# Editing an antibody Fv against a bacterial PRC-barrel domain-containing protein

Target, a PRC-barrel domain-containing protein from Bacteria: MRFCEFQDKEVINACDCCKLGYVVDLIIDECSGCIEAVIVPKCGKFCGLFSDGSEYVIPFKCIKRIGPDIILVEIHEER

Starting heavy (HC) and light (LC) variable domains, each numbered sequentially: VH: EVQLVESGGGLVQPGGSLRLSCAASGFDLSKYLVDWVRQAPGKGLEWVADVFEKAKLQIYNQRFKGRFTLSVDRSKNTLYLQMNSLRAEDTAVYYCARDINPNIPAGYWGQGTLVTVSS VL: DIQMTQSPSSLSASVGDRVTITCKASQDVYDNLAWYQQKPGKAPKLLIYSADSLATGVPSRFSGSGSGTDFTLTISSLQPEDFATYYCQQDHGEQVTFGQGTKVEIK

Predicted structure:
Amino acid sequence: MRFCEFQDKEVINACDCCKLGYVVDLIIDECSGCIEAVIVPKCGKFCGLFSDGSEYVIPFKCIKRIGPDIILVEIHEER
Amino acid sequence: EVQLVESGGGLVQPGGSLRLSCAASGFDLSKYLVDWVRQAPGKGLEWVADVFEKAKLQIYNQRFKGRFTLSVDRSKNTLYLQMNSLRAEDTAVYYCARDINPNIPAGYWGQGTLVTVSS
Amino acid sequence: DIQMTQSPSSLSASVGDRVTITCKASQDVYDNLAWYQQKPGKAPKLLIYSADSLATGVPSRFSGSGSGTDFTLTISSLQPEDFATYYCQQDHGEQVTFGQGTKVEIK
Repeated sequence: MRFCEFQDKEVINACDCCKLGYVVDLIIDECSGCIEAVIVPKCGKFCGLFSDGSEYVIPFKCIKRIGPDIILVEIHEER
Repeated sequence: EVQLVESGGGLVQPGGSLRLSCAASGFDLSKYLVDWVRQAPGKGLEWVADVFEKAKLQIYNQRFKGRFTLSVDRSKNTLYLQMNSLRAEDTAVYYCARDINPNIPAGYWGQGTLVTVSS
Repeated sequence: DIQMTQSPSSLSASVGDRVTITCKASQDVYDNLAWYQQKPGKAPKLLIYSADSLATGVPSRFSGSGSGTDFTLTISSLQPEDFATYYCQQDHGEQVTFGQGTKVEIK
């Protein structure tokens, strides 16, 4: 799979079914060459006008399923 | 108690169609990843398709080339597998299975329903 | 598609033996690997998930190891109730695939 195909898929959290957005970046382990995480920017308080610049850093191990249009991940709420 | 009960299997001629049901109880089927897995007599396990209905995720084994279609009736808490253009090699026991939770794969299984495709 | 190849296809062993079953993936599946046990006439039962995590209620004599492409299921001391067919499964890719199975027979 090419990265541009991966970026075209919507990331959804299985835990609460929230739409998290789309992948814009990767974190790669330089020693192993493996993908450690994917980066999904958060929609800010004024979605569509401004972004506060925060982002989801989703460990690659948290990807549960990669479908044709959706990436299903598992991330847990912090209390 | 989490339960999955498959039904709708039977004898069908080649080229025919069947709709299998997976009736779920003890949980909301739409909130979990649920799979169809089949096993031909004396053979290994083969994944057929899965769905996470609330996320509108449906993924099919490409070997079946659109002959099989998933649907969910949320009011009946039931997953369906519509199988068309059936062939002899589709003869199998069909299981539905649910993940235990988002990070632990298929841990709840039904007893299966037998589909026999024969002249 | 990611092919999963198990070795051996079958084996016979005595009660108390250490049994090792291997599973090789055609591509890197990271730790997205599960092991299932199936007895005749029954649905599969999950043993191991995430390559090395023991499922609830599974005896501690079962263990999993490996990552990437090479995976192992070990039964440290085989018991009479362990005769069954064992399957590995990957769900890293879009297409979920199982190994062909390993039949374990008790002498």

All structures and outcomes below were computed, and none was tested experimentally.

## Candidate 1

Modeling suggested that, upon LC D28M, the binder gained affinity. This CDR-L1 position only grazed target Cys34, whether as Asp or Met. The edit traded a charge for a hydrophobic side chain, but the contacts did not explain the gain. This candidate became the incumbent.

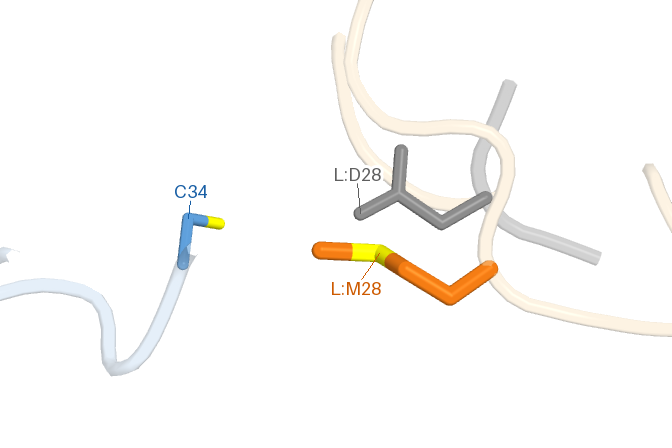
LC D28M beside target Cys34, with the old side chain gray, the new one orange and target residues blue. Each close-up shows one of several predicted models, with close polar atoms joined by dashes; the description keeps to bonds found in a majority of the models.

## Candidate 2

With HC A106L, the binder was predicted to bind equally well. Neither Ala nor Leu made lasting target contact from this CDR-H3 position. Elsewhere, a salt bridge to target Lys64 disappeared and one to target Arg65 formed, perhaps offsetting each other. The edit was not kept.

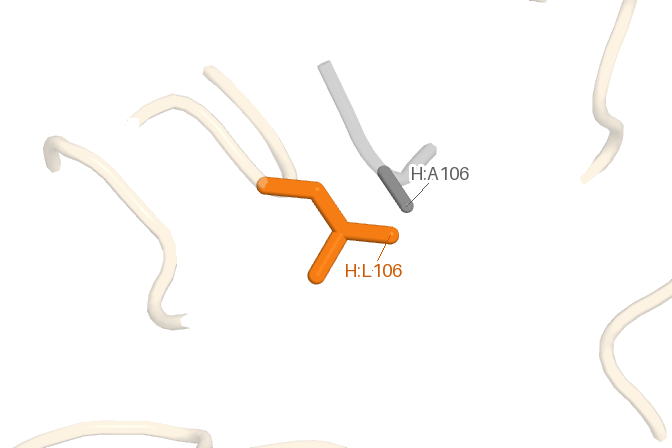
HC A106L, with no target residue near enough to draw.

## Candidate 3

Together, HC D50I, P102S and N103R severely compromised predicted affinity. HC Asp50 in CDR-H2 had formed a salt bridge with target Arg65. In CDR-H3, Pro102 had rested against target Glu74, while Asn103 had no stable contact. The candidate could not be placed reliably and was discarded. Losing the salt bridge was one plausible cause, and loosening the loop by removing proline was another.

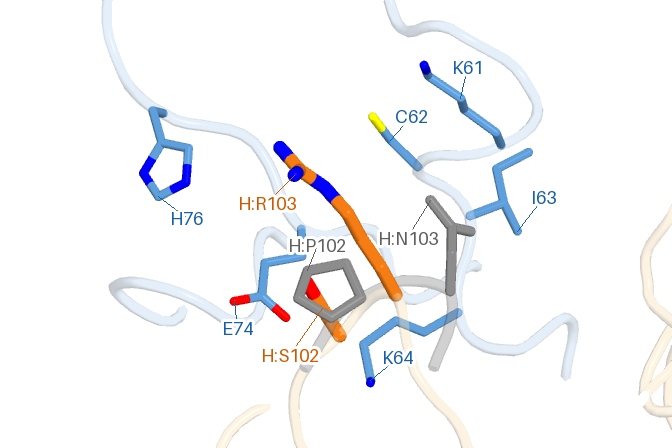
HC N103R and P102S, overlaid on the earlier pose near target Lys64, Glu74 and His76.

## Candidate 4

Carrying HC K54A and N103W, the binder bound like the incumbent in the model. Shortening HC Lys54 in CDR-H2 removed most of its packing on target Cys17. HC Trp103 lay against target Cys15 and His76, hydrogen bonding to the latter. The gain and loss may have cancelled, and neither edit was retained.

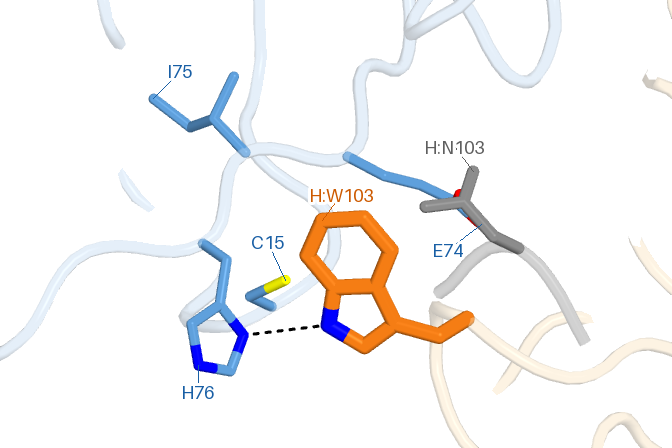
HC N103W near target Cys15, Glu74 and His76, with the old binder overlaid on the new pose.

## Candidate 5

The binder with HC F52Q, LC Y30K and LC E94D fell far behind the incumbent in predicted binding. HC Phe52 in CDR-H2 had covered target Ala14, Cys17 and Leu72, and LC Tyr30 in CDR-L1 had leaned on target Cys34 and Phe60. LC Glu94 in CDR-L3 had hydrogen bonded to target Arg65 through its backbone. No trustworthy pose emerged, possibly because polar side chains replaced two rings on nonpolar surfaces. The incumbent stayed.

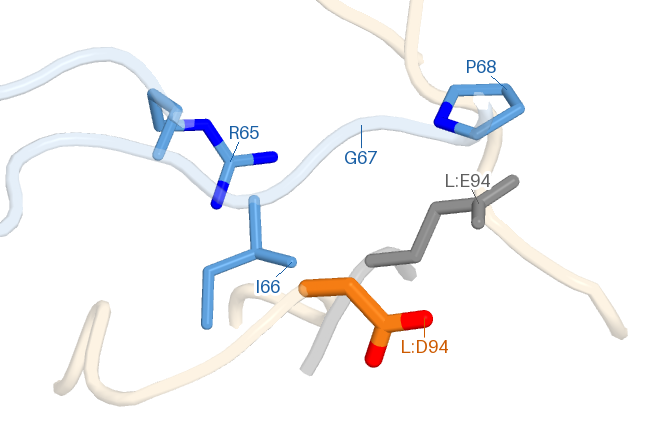
LC E94D near target Arg65, Ile66, Gly67 and Pro68.

## Candidate 6

Modeling suggested that, upon HC D50E and LC G93Y, the binder lost much of its affinity. Both positions had held target Arg65, HC Asp50 by a salt bridge and LC Gly93 in CDR-L3 through its backbone. The new pose was too uncertain to interpret. Glu kept the charge but lengthened the reach, while Tyr added bulk where there had been no side chain, so either could have spoiled the fit. Both were dropped.

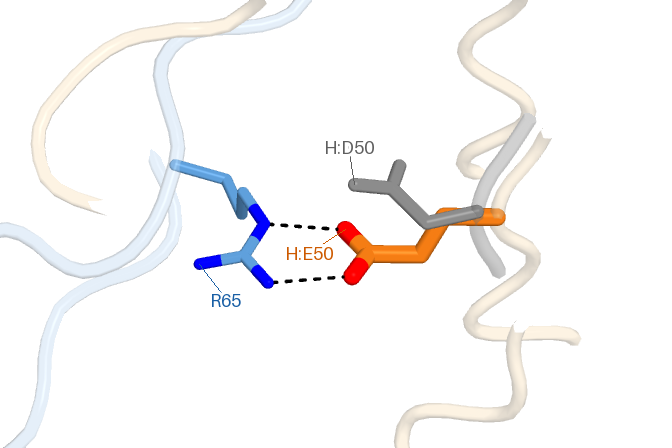
HC D50E beside target Arg65.

## Candidate 7

If given HC N101T, HC N103S and the reversion LC M28D, the binder was expected to bind equally well. HC Ser103 hydrogen bonded to target Glu74 through both side chain and backbone. HC Thr101 in CDR-H3, like Asn before it, only brushed target Lys64 and Glu74, and LC Asp28 still grazed target Cys34. The new bonds may have compensated for giving up Met. The incumbent was unchanged.

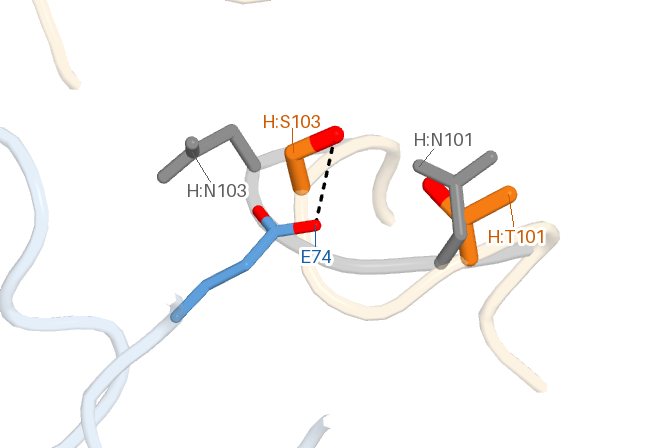
HC N103S and N101T near target Glu74, with the old binder overlaid on the new pose.

## Candidate 8

The pairing of HC A55V and N103S boosted predicted affinity. In CDR-H2, HC Ala55 had touched only target Ile12, whereas Val also reached Cys17 and Ile70, apparently filling that hydrophobic patch better. HC Ser103 again hydrogen bonded to target Glu74, and LC Asn32 gained a bond to the backbone of target Lys61. Neither edit was tested alone, and both entered the new incumbent.

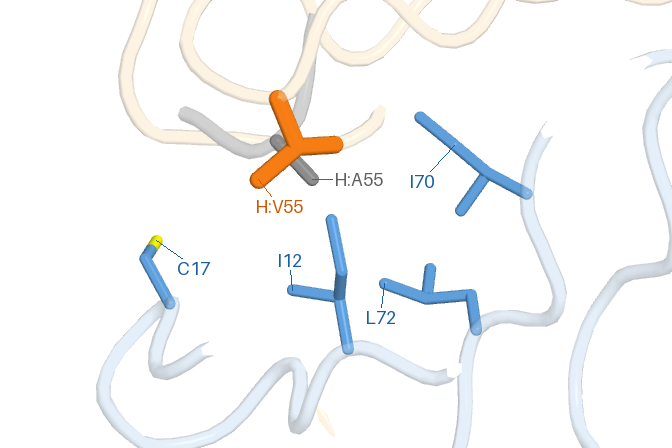
HC A55V among target Ile12, Cys17, Ile70 and Leu72.

## Candidate 9

Carrying LC V96D, the binder was predicted to bind like the incumbent. An acid near target Arg65 could in principle form a salt bridge, but Asp, like Val, made only glancing contact from this CDR-L3 position. LC Glu94 also lost its backbone bond to that arginine. The edit was set aside.

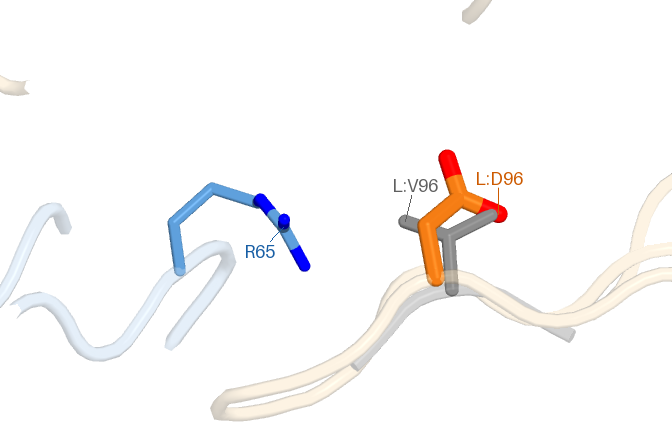
LC V96D near target Arg65.

## Candidate 10

The candidate bearing HC L57Y and LC Y30R greatly underperformed the incumbent in modeled binding. In CDR-H2, HC Tyr57 kept the leucine's contacts with target Arg65, Ile70 and Leu72 and added Gly67, although HC Val55 lost Ile70. LC Tyr30 had packed on target Phe60 and Lys61 and hydrogen bonded to the Ile35 backbone. Arg kept only Phe60 and turned to Ile63, perhaps disfavored beside the positive Lys61. Neither edit survived.

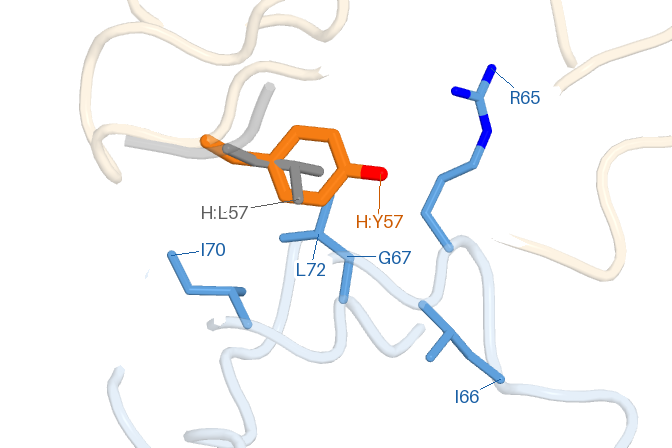
HC L57Y near target Arg65, Gly67, Ile70 and Leu72.

## Candidate 11

Modeling suggested that, upon LC Y30F and H92Y, affinity dropped sharply. Lacking the hydroxyl, LC Phe30 packed on target Cys34 and Phe60 without bonding to the Ile35 backbone. LC His92 in CDR-L3 had touched target Phe60, Lys61 and Ile63 and hydrogen bonded to the Ile63 backbone, but Tyr kept only Phe60. LC Asn32 and Gly93 also lost bonds to the target backbone. Aromatic packing alone seemed insufficient here, and the candidate was rejected.

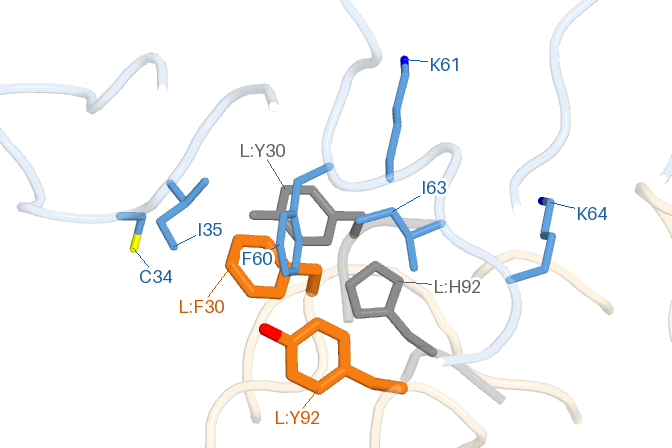
LC Y30F and H92Y near target Cys34, Ile35, Phe60, Lys61 and Ile63.

## Candidate 12

With HC I59D and LC V96Q, the binder was expected to bind far worse. HC Ile59 in CDR-H2 had packed on target Arg65 and Gly67, whereas Asp scarcely reached Ile66 and Gly67. HC Leu57 also lost target Leu72. LC Gln96 gained packing and a hydrogen bond with target Arg65, but these may have been outweighed by an unpaired charge at the interface. The incumbent remained.

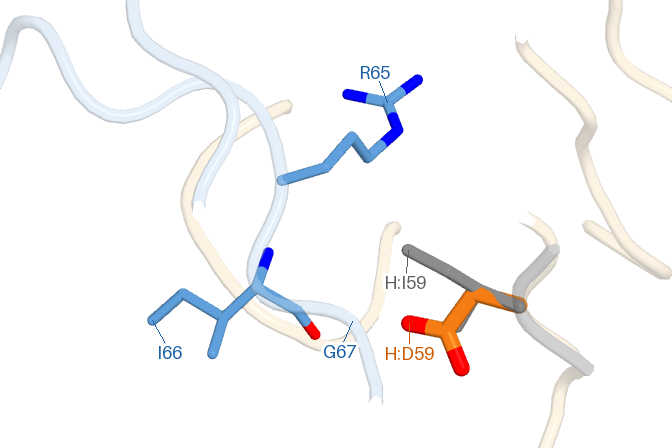
HC I59D near target Arg65, Ile66 and Gly67.

## Candidate 13

The single edit HC F52V badly compromised predicted affinity. The ring had spanned target Ala14, Cys17 and Leu72, while Val merely grazed Leu72. LC His92 and Gly93 lost bonds to the target backbone as well. Since Val is also hydrophobic, this position apparently needed the size of the ring. Phe was kept.

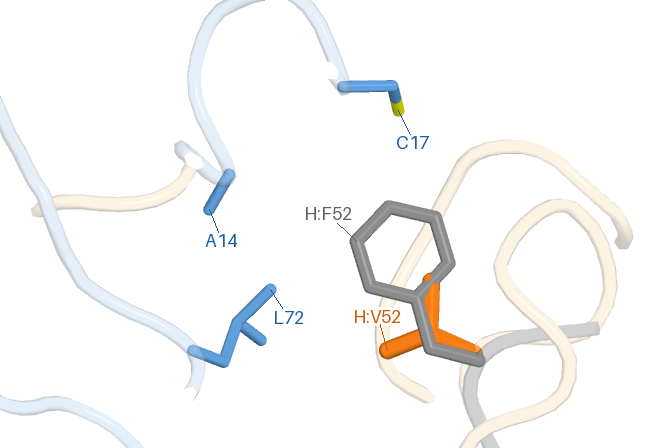
HC F52V facing target Ala14, Cys17 and Leu72.

## Candidate 14

Carrying HC L57F, I59Q and S103R, the binder held level with the incumbent in the model. HC Phe57 made the same contacts as Tyr in candidate 10, suggesting that a ring could be accommodated there. HC Gln59 gave up firm packing on target Arg65 and Gly67, while HC Arg103 formed a salt bridge with target Glu74. New salt bridges from HC Asp35 and LC Asp91 to target Arg65 may have balanced the losses. None of the edits was adopted.

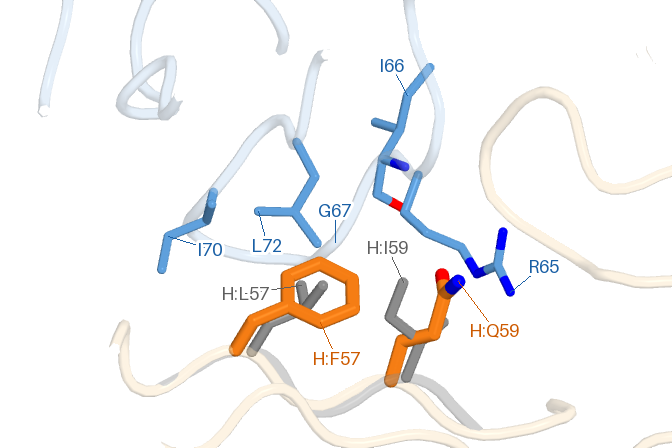
HC L57F and I59Q near target Arg65, Gly67, Ile70 and Leu72.

## Candidate 15

The LC E94S variant matched the incumbent in predicted binding. Ser still packed on target Ile66 but lost the contact with Met1 and the backbone bond to Arg65. HC Asp35 and LC Asp91 again paired with that arginine. The glutamate's charge seemed dispensable, but the edit was not carried forward.

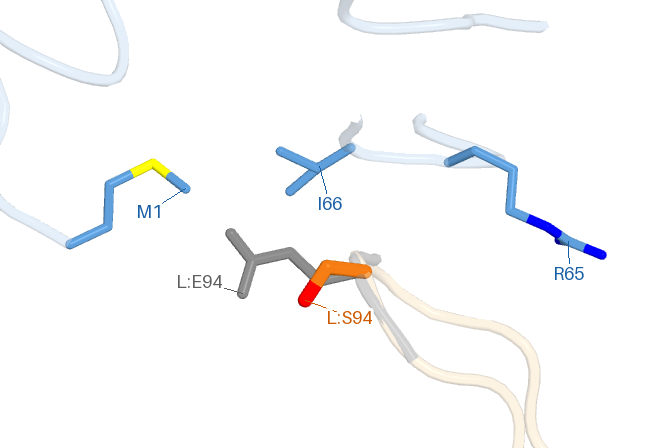
LC E94S near target Met1, Arg65 and Ile66.

## Candidate 16

Modeling suggested that, upon HC N101T, LC A55Q and LC D91H, the binder gained affinity. HC Thr101 hydrogen bonded to target Glu74, where Asn had made no lasting contact. LC position 55 in CDR-L2 had no steady contact either way, and LC position 91 in CDR-L3 still only skimmed target Lys64 and Arg65. HC Pro102 and Ser103 newly engaged target Lys64, so a better seated CDR-H3 may have contributed, though no single edit could be credited. All three were kept.

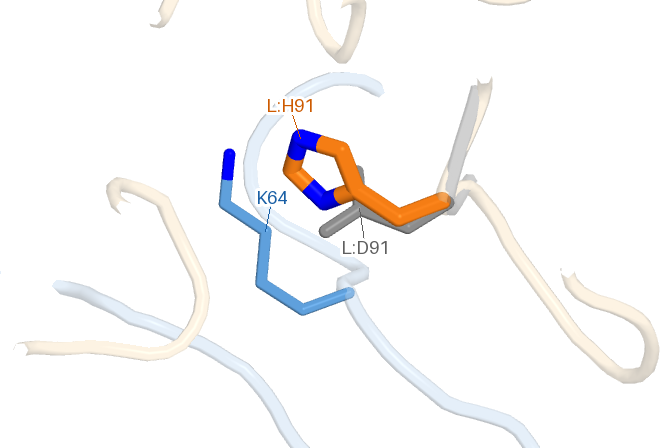
LC D91H near target Lys64.

## The final design

Candidate 16 was the best overall, with far better predicted binding than the start and an interface modeled with moderate confidence. It carried HC A55V, N101T and N103S, plus LC D28M, A55Q and D91H.

Final sequences: VH: EVQLVESGGGLVQPGGSLRLSCAASGFDLSKYLVDWVRQAPGKGLEWVADVFEKVKLQIYNQRFKGRFTLSVDRSKNTLYLQMNSLRAEDTAVYYCARDITPSIPAGYWGQGTLVTVSS VL: DIQMTQSPSSLSASVGDRVTITCKASQMVYDNLAWYQQKPGKAPKLLIYSADSLQTGVPSRFSGSGSGTDFTLTISSLQPEDFATYYCQQHHGEQVTFGQGTKVEIK

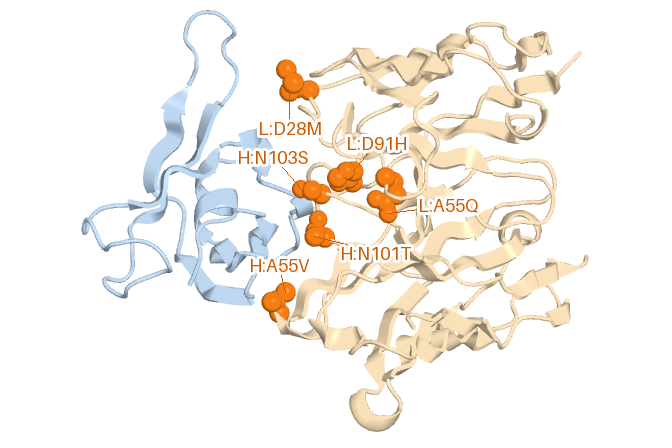
The final complex, with the target pale blue, the binder pale orange and side chains that differ from the start as orange spheres.

## What the target wants

The predictions favored hydrophobic cover from CDR-H2 over target Ile12, Ala14, Cys17, Ile70 and Leu72. The clearest requirement was the large ring of HC Phe52, flanked in the best design by Val55 and Leu57, with Ile59 against target Arg65 and Gly67.

Polar recognition favored HC Asp50 and the LC Gly93 backbone at target Arg65. Small hydroxyl side chains at HC 101 and 103 suited target Glu74, although 103 also tolerated larger residues. Around target Phe60, LC Tyr30 and His92 combined ring packing with hydrogen bonds to the target backbone. Met was favored at LC 28 for no evident structural reason.

The predictions argued against shrinking HC Phe52. Replacing HC Asp50 or LC Tyr30, His92 or Gly93, or placing an acid at HC 59, also looked risky, though each was tried only alongside other edits.